# Fitting a nanobody to a helical face of a DjlA domain protein

How does a binder cover a helical surface where small and branched hydrophobic side chains lie among polar and charged ones? It has to shield the greasy parts from water while leaving each charge either solvated or paired. Here a nanobody (VHH) faces that problem on the co-chaperone DjlA N-terminal domain-containing protein from Rhodothermales.

Target sequence: MIERDFLLRQVHQLAQVLAAVIGRRGEGDHVEAEEALAEGLQSTLGVRLDRLRAMSRPEVTALVSEDGAVSAEKAVALADVLSEDAEAEGRVRARWLYEAALAVGGPVPFDVQARLDALPEG

Starting nanobody: QVQLQESGGGLVQAGGSLRLSCAASGSVLSILREGWYRQAPGKQRELVAHSYGGGNTYYADSVKGRFTISRDNAKNTVYLQMNSLKPEDTAVYYCNAAVLRSPYTVEYYWGQGTQVTVSS

In silico complex, binder last:
Amino acid sequence: MIERDFLLRQVHQLAQVLAAVIGRRGEGDHVEAEEALAEGLQSTLGVRLDRLRAMSRPEVTALVSEDGAVSAEKAVALADVLSEDAEAEGRVRARWLYEAALAVGGPVPFDVQARLDALPEG
Amino acid sequence: QVQLQESGGGLVQAGGSLRLSCAASGSVLSILREGWYRQAPGKQRELVAHSYGGGNTYYADSVKGRFTISRDNAKNTVYLQMNSLKPEDTAVYYCNAAVLRSPYTVEYYWGQGTQVTVSS
């Protein structure tokens, strides 16, 4: 099954993007953190950050769906990355993605609700 | 894997001070960021402060100049010094860590929370 291998690669790549963004902010390199976020999303998903910030809920949900079904793993991984977006628009999409992962009704990390609750308001 | 334990909460008069502690146990590849969040009744959890592995810190505007986050690496403990407390600081305070468990895995850990109540 090549589908699971591809999915895991994308999830791992998103985790690397997350670590890079957090690392750059920790060094005070906010412009470089923005660049790491944008480059990582383009490289992993083929999506520009400014486009992703403008996506509707159905569009962003489709981005993490396989064969019409939300992948909870991918949704959480992308939400984690977007939760680190300095712009509120990215964090709105993170909220929607966490909600989509929770709605699947299958196993998700037990702390996803806490991550959703911790999103900055502005 | 990693467990976080908060302490130091309690009841304090407005204008007073408290110091919260968050002791971490367990093993990780590296800690990317630690922080404090708070949640008042009926409200969403909000960021209070972050401390990054590189030494930088961040504070919510509502606590800047009053709260200080710091770390004791020998004790594997992060602190939140809260001065000039106001009734609106009343909340359950949670510590949080974002950790790199492997080159491909970032995980978040939360403490159980400690209640801070500021009376007027």

All structures and binding effects here are computed, and none is measured. Numbering runs sequentially along each chain, without an antibody scheme.

At the start, the binder's CDR1 and CDR2 loops cover target A19, I22, R25 and G26, with a salt bridge to target E84. CDR3 stretches from target H12 to R115, and framework residues meet target A114 and A118. Each round makes replacements in the reference, the best binder so far, and is judged against it.

## Round 1

What does Y104P do in CDR3? It is predicted to improve binding and enters the reference. Proline rests against target H12 and Q16, as tyrosine does, and binder P103 now reaches H12 too. Binder Y108 loses target L18, and binder W110 loses target A118. Proline restricts the backbone, so a better-set loop may outweigh those losses.

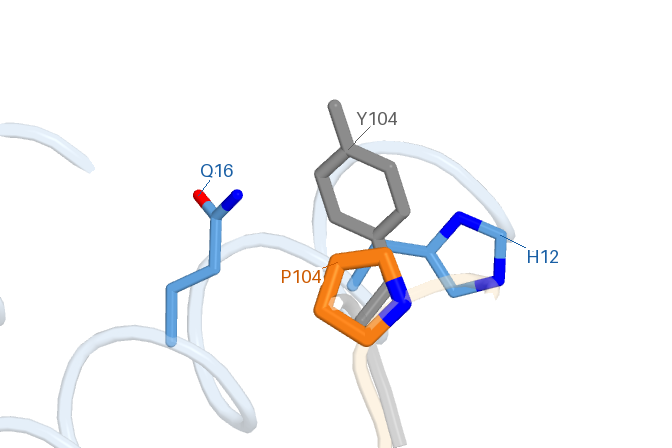
Y104P is shown beside target H12 and Q16, with the old side chain gray, the new one orange and target residues blue. Dashes in these pictures mark polar contacts in a single prediction; the text counts only contacts that most of the models share.

## Round 2

How does P103F fare next door? It ranks far worse and is dropped. The reference's proline lies against target H12, whereas the variant cannot be placed reliably on the target. Phenylalanine adds bulk and frees the backbone, and either change could disturb the loop.

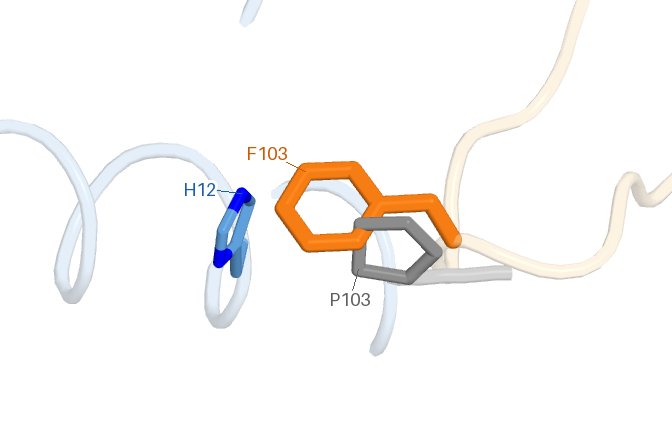
P103F is shown with target H12.

## Round 3

What follows from R33E/V106S? The pair is predicted to be very harmful, so the reference stands. Binder R33 in CDR1 touches target I22 and forms the salt bridge with E84, while binder V106 in CDR3 meets target L18. The variant has no dependable binding arrangement. Glutamate could repel E84 and serine is a poor partner for leucine, but their effects cannot be separated.

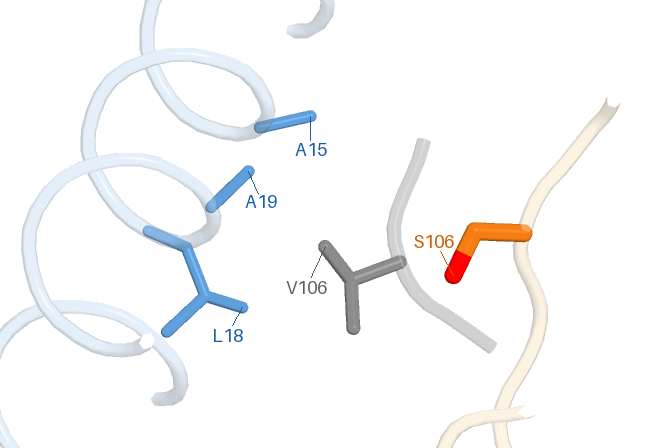
V106S is overlaid on the earlier pose near target A15, L18 and A19.

## Round 4

What happens with L32P in CDR1? It is computed to be unfavorable and is not kept. Leucine covers target A19 and I22, but proline makes no lasting contact. Binder Y52 also loses I22, and binder N56 loses both its contact with target G26 and a hydrogen bond to the backbone of target R25. Leucine may therefore help seat CDR2 as well.

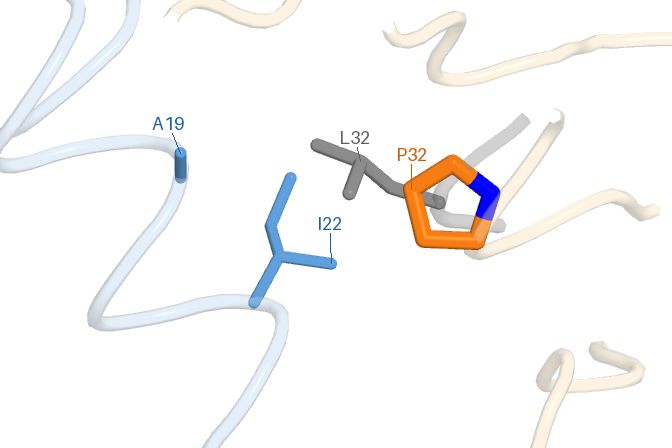
L32P appears beside target A19 and I22.

## Round 5

How does Y52L in CDR2 compare? It is predicted to impair binding severely and is set aside. Tyrosine spans target I22, R25 and G26, and with leucine no convincing complex emerges. Hydrophobicity alone seems insufficient here, perhaps because this stretch of helix needs a broad, flat ring.

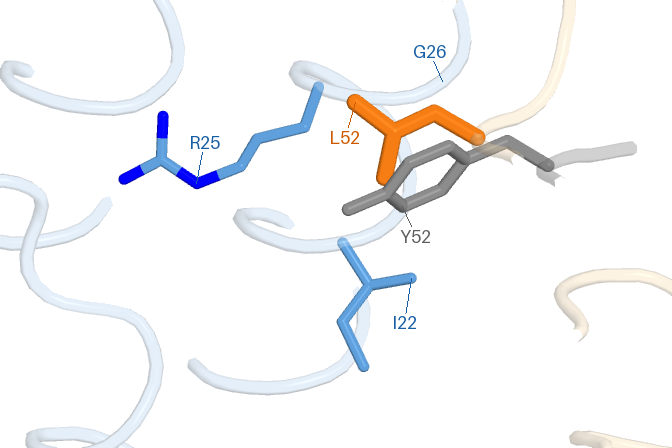
Y52L is laid onto the earlier pose with target I22, R25 and G26.

## Round 6

What does R33M/P103R bring? This variant ranks far worse, leaving the reference unchanged. Binder R33 contacts target I22 and E84, and binder P103 contacts target H12, but the variant's placement is uncertain. Methionine cannot form a salt bridge, and arginine lacks proline's backbone restraint. Either or both could be responsible.

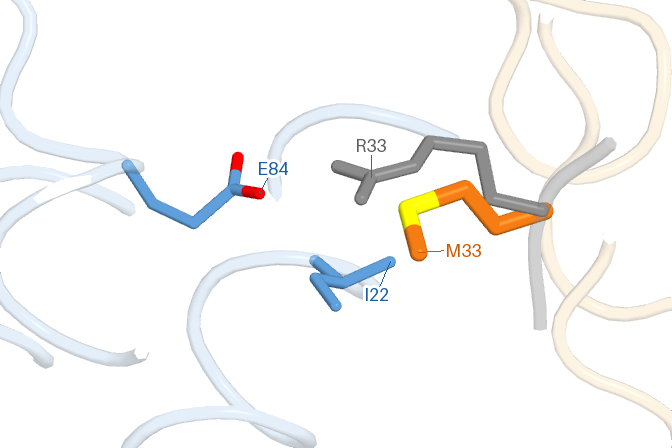
R33M is overlaid on the earlier pose beside target I22 and E84.

## Round 7

What is the effect of P104L? It is predicted to be harmful, so proline stays. Leucine still meets target H12 and Q16, and binder Y108 regains target L18, but binder P103 slips off H12. Since position 104 keeps its partners, loop shape may matter more than side-chain size.

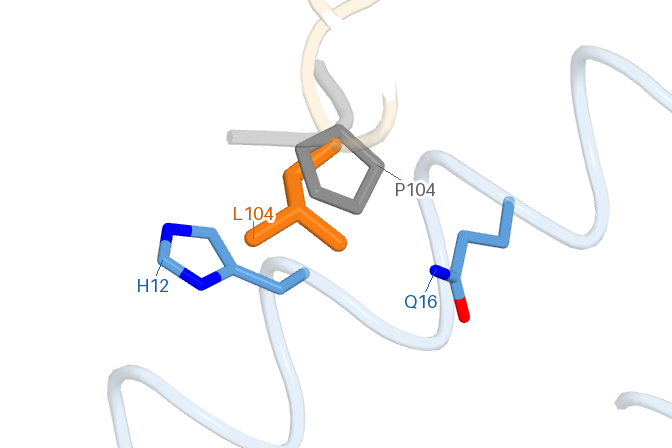
P104L is drawn with target H12 and Q16.

## Round 8

How does Y52D/T105D perform? It is computed to be strongly unfavorable and is discarded. Binder Y52 covers target I22, R25 and G26, while binder T105 in CDR3 only grazes target H12 and A15. No reliable complex is found for the variant. Losing the ring and bringing charges near nonpolar surface are both plausible costs, though neither replacement is tested alone.

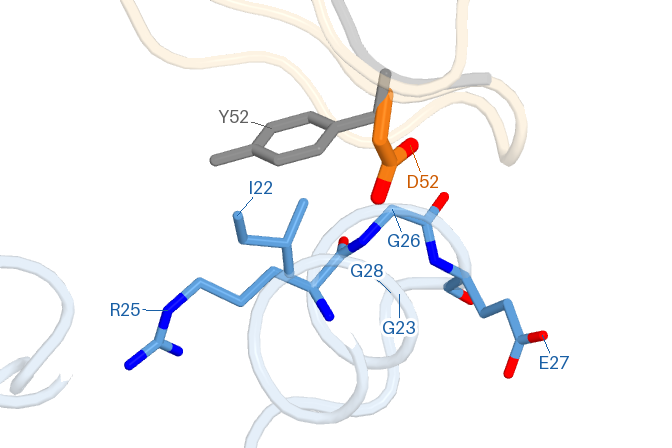
Y52D is superimposed on the earlier pose with target I22, G23, R25, G26, E27 and G28.

## Round 9

What does R33N do? It is predicted to impair binding greatly, and arginine is retained. The reference's contacts with target I22 and E84 give way to an unresolved binding position. Asparagine is short and neutral, so this single replacement suggests that arginine's reach, its charge or both are important.

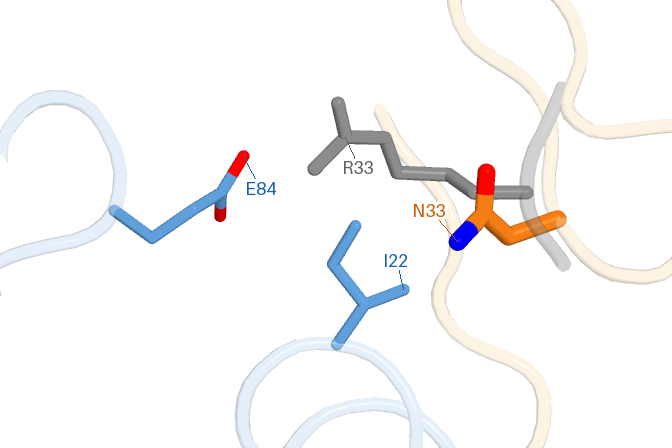
R33N is laid onto the earlier pose near target I22 and E84.

## Round 10

What comes of L100F in CDR3? It is predicted to be helpful and is carried forward. Leucine touches target A19, and phenylalanine keeps that contact while extending to target Q16. Alanine's small side chain probably leaves room for a ring to lie across neighboring turns of the helix.

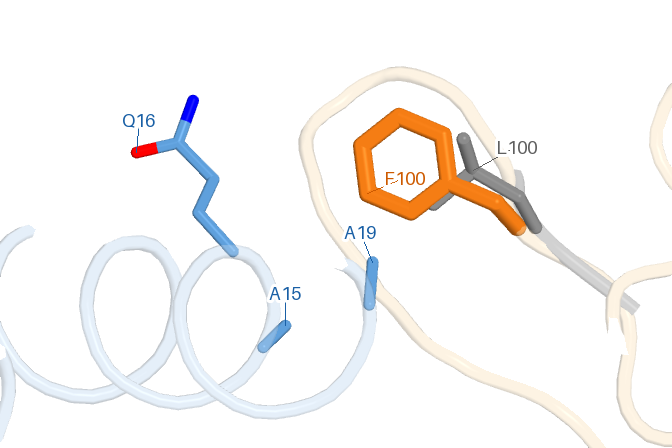
L100F appears with target A15, Q16 and A19.

## Round 11

Where does G54S/P103A land? It ranks worse, and neither replacement is kept. In CDR2, glycine only brushes target G26, whereas serine hydrogen-bonds to its backbone. In CDR3, proline's packing against target H12 becomes a hydrogen bond from alanine's backbone. These contacts do not readily explain the result, although new hydrogen bonds often gain little because they replace bonds to water.

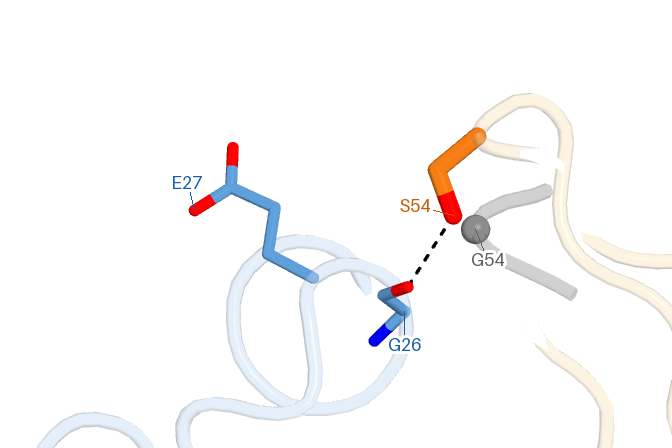
G54S is shown near target G26 and E27.

## Round 12

What results from Y52K/V106I? The combination is predicted to be very harmful and is dropped. Binder Y52 lies on target I22, R25 and G26, and binder V106 on target L18, but the variant finds no trustworthy placement. Loss of the ring would fit round 5, though crowding by isoleucine cannot be excluded.

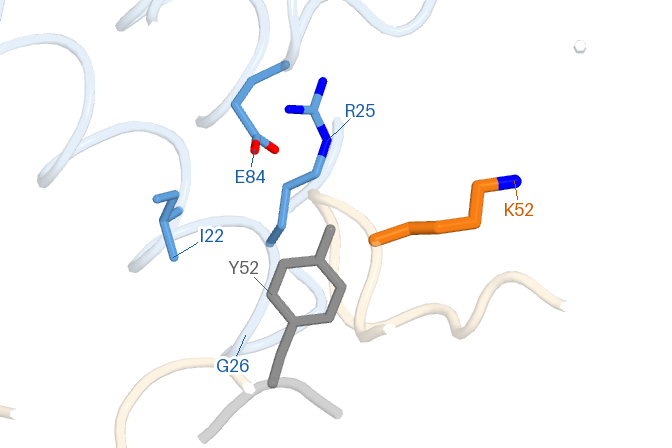
Y52K is overlaid on the earlier pose with target I22, R25, G26 and E84.

## Round 13

How does the design respond to L32T? It ranks far worse, so leucine remains. Leucine sits on target A19 and I22, while the threonine variant has no well-defined position on the target. A shorter, partly polar side chain probably covers this hydrophobic patch poorly.

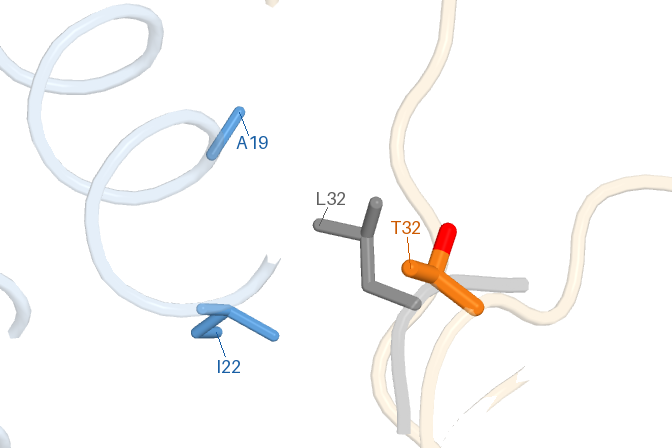
L32T is drawn beside target A19 and I22.

## Round 14

What does N56G/A98V change? The pair is computed to be favorable, and both replacements join the reference. Binder N56 in CDR2 hydrogen-bonds to the backbone of target R25, whereas glycine bonds backbone to backbone with target G26. In CDR3, alanine has no persistent contact, and valine lightly touches target I22. Binder Y108 also gains target D80, and binder W110 regains target A118. Glycine may allow a closer approach and valine may fill a small gap, but neither can be credited alone.

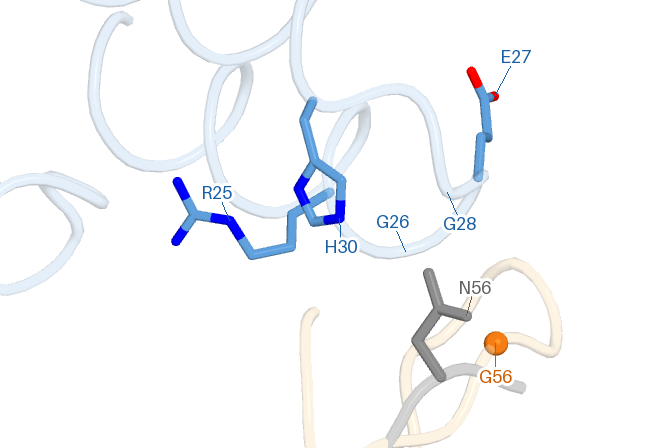
N56G appears with target R25, G26, E27, G28 and H30.

## Round 15

What happens when P104Y restores the starting residue? It is predicted to impair binding sharply, and the reference keeps proline. Tyrosine holds target H12 but loses Q16. Binder F100 also loses Q16, binder L32 loses target I22, and binder Y52 loses target R25. Losses across the CDRs suggest that proline helps set how the whole nanobody sits.

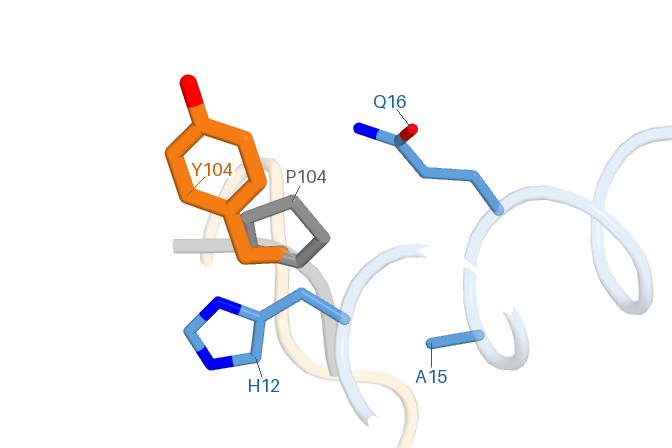
P104Y is shown with target H12, A15 and Q16.

## Round 16

How does L32W fare? It is computed to be highly unfavorable and is not adopted. Leucine fits against target A19 and I22, but the tryptophan variant yields no credible complex. Taken with proline and threonine, this suggests that the position depends on leucine's size and shape as well as its hydrophobicity.

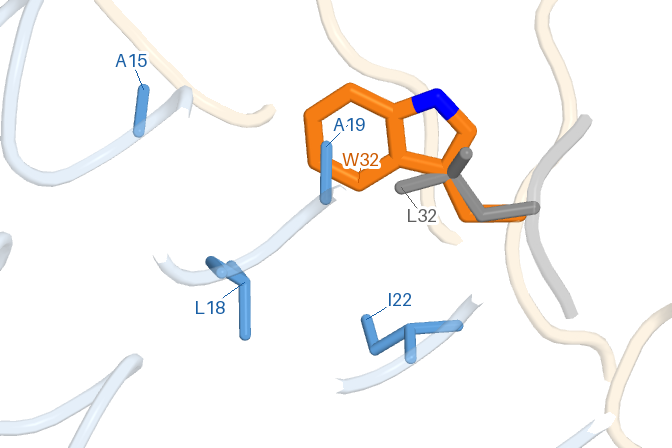
L32W is drawn near target A15, L18, A19 and I22.

## The resulting design

The best design is the reference from round 14, carrying N56G/A98V/L100F/Y104P. It ranks far better than the start, and its interface is predicted with confidence.

Final nanobody: QVQLQESGGGLVQAGGSLRLSCAASGSVLSILREGWYRQAPGKQRELVAHSYGGGGTYYADSVKGRFTISRDNAKNTVYLQMNSLKPEDTAVYYCNAVVFRSPPTVEYYWGQGTQVTVSS

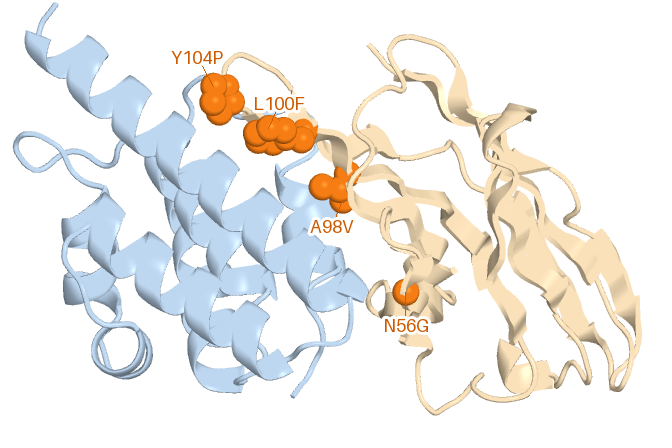
The whole final complex shows the target in pale blue and the binder in pale orange, with side chains that differ from the start as orange spheres.

## What this target wants from a binder

Around target I22, the predictions favor a medium-sized aliphatic side chain at binder L32, a broad aromatic ring at binder Y52, and a long, positive side chain at binder R33 that reaches target E84.

In CDR3 they favor prolines at 103 and 104 near target H12, and phenylalanine at 100 across target Q16 and A19. Binder G56 and V98 are favored as a pair. Binder V106 supplies hydrophobic contact with target A15 and L18, though it is never varied alone. Binder Y108 meets target D80 and R115, while framework Y37, Q44 and W110 cover the target region from D111 to E121. These last positions remain untested.

The predictions argue against replacing binder L32 with something smaller or bulkier, removing the charge and reach of R33, giving up the ring of Y52, or exchanging either CDR3 proline for a large side chain. They favor close shape matching and a restrained loop, and an added hydrogen bond is no guarantee of better predicted binding.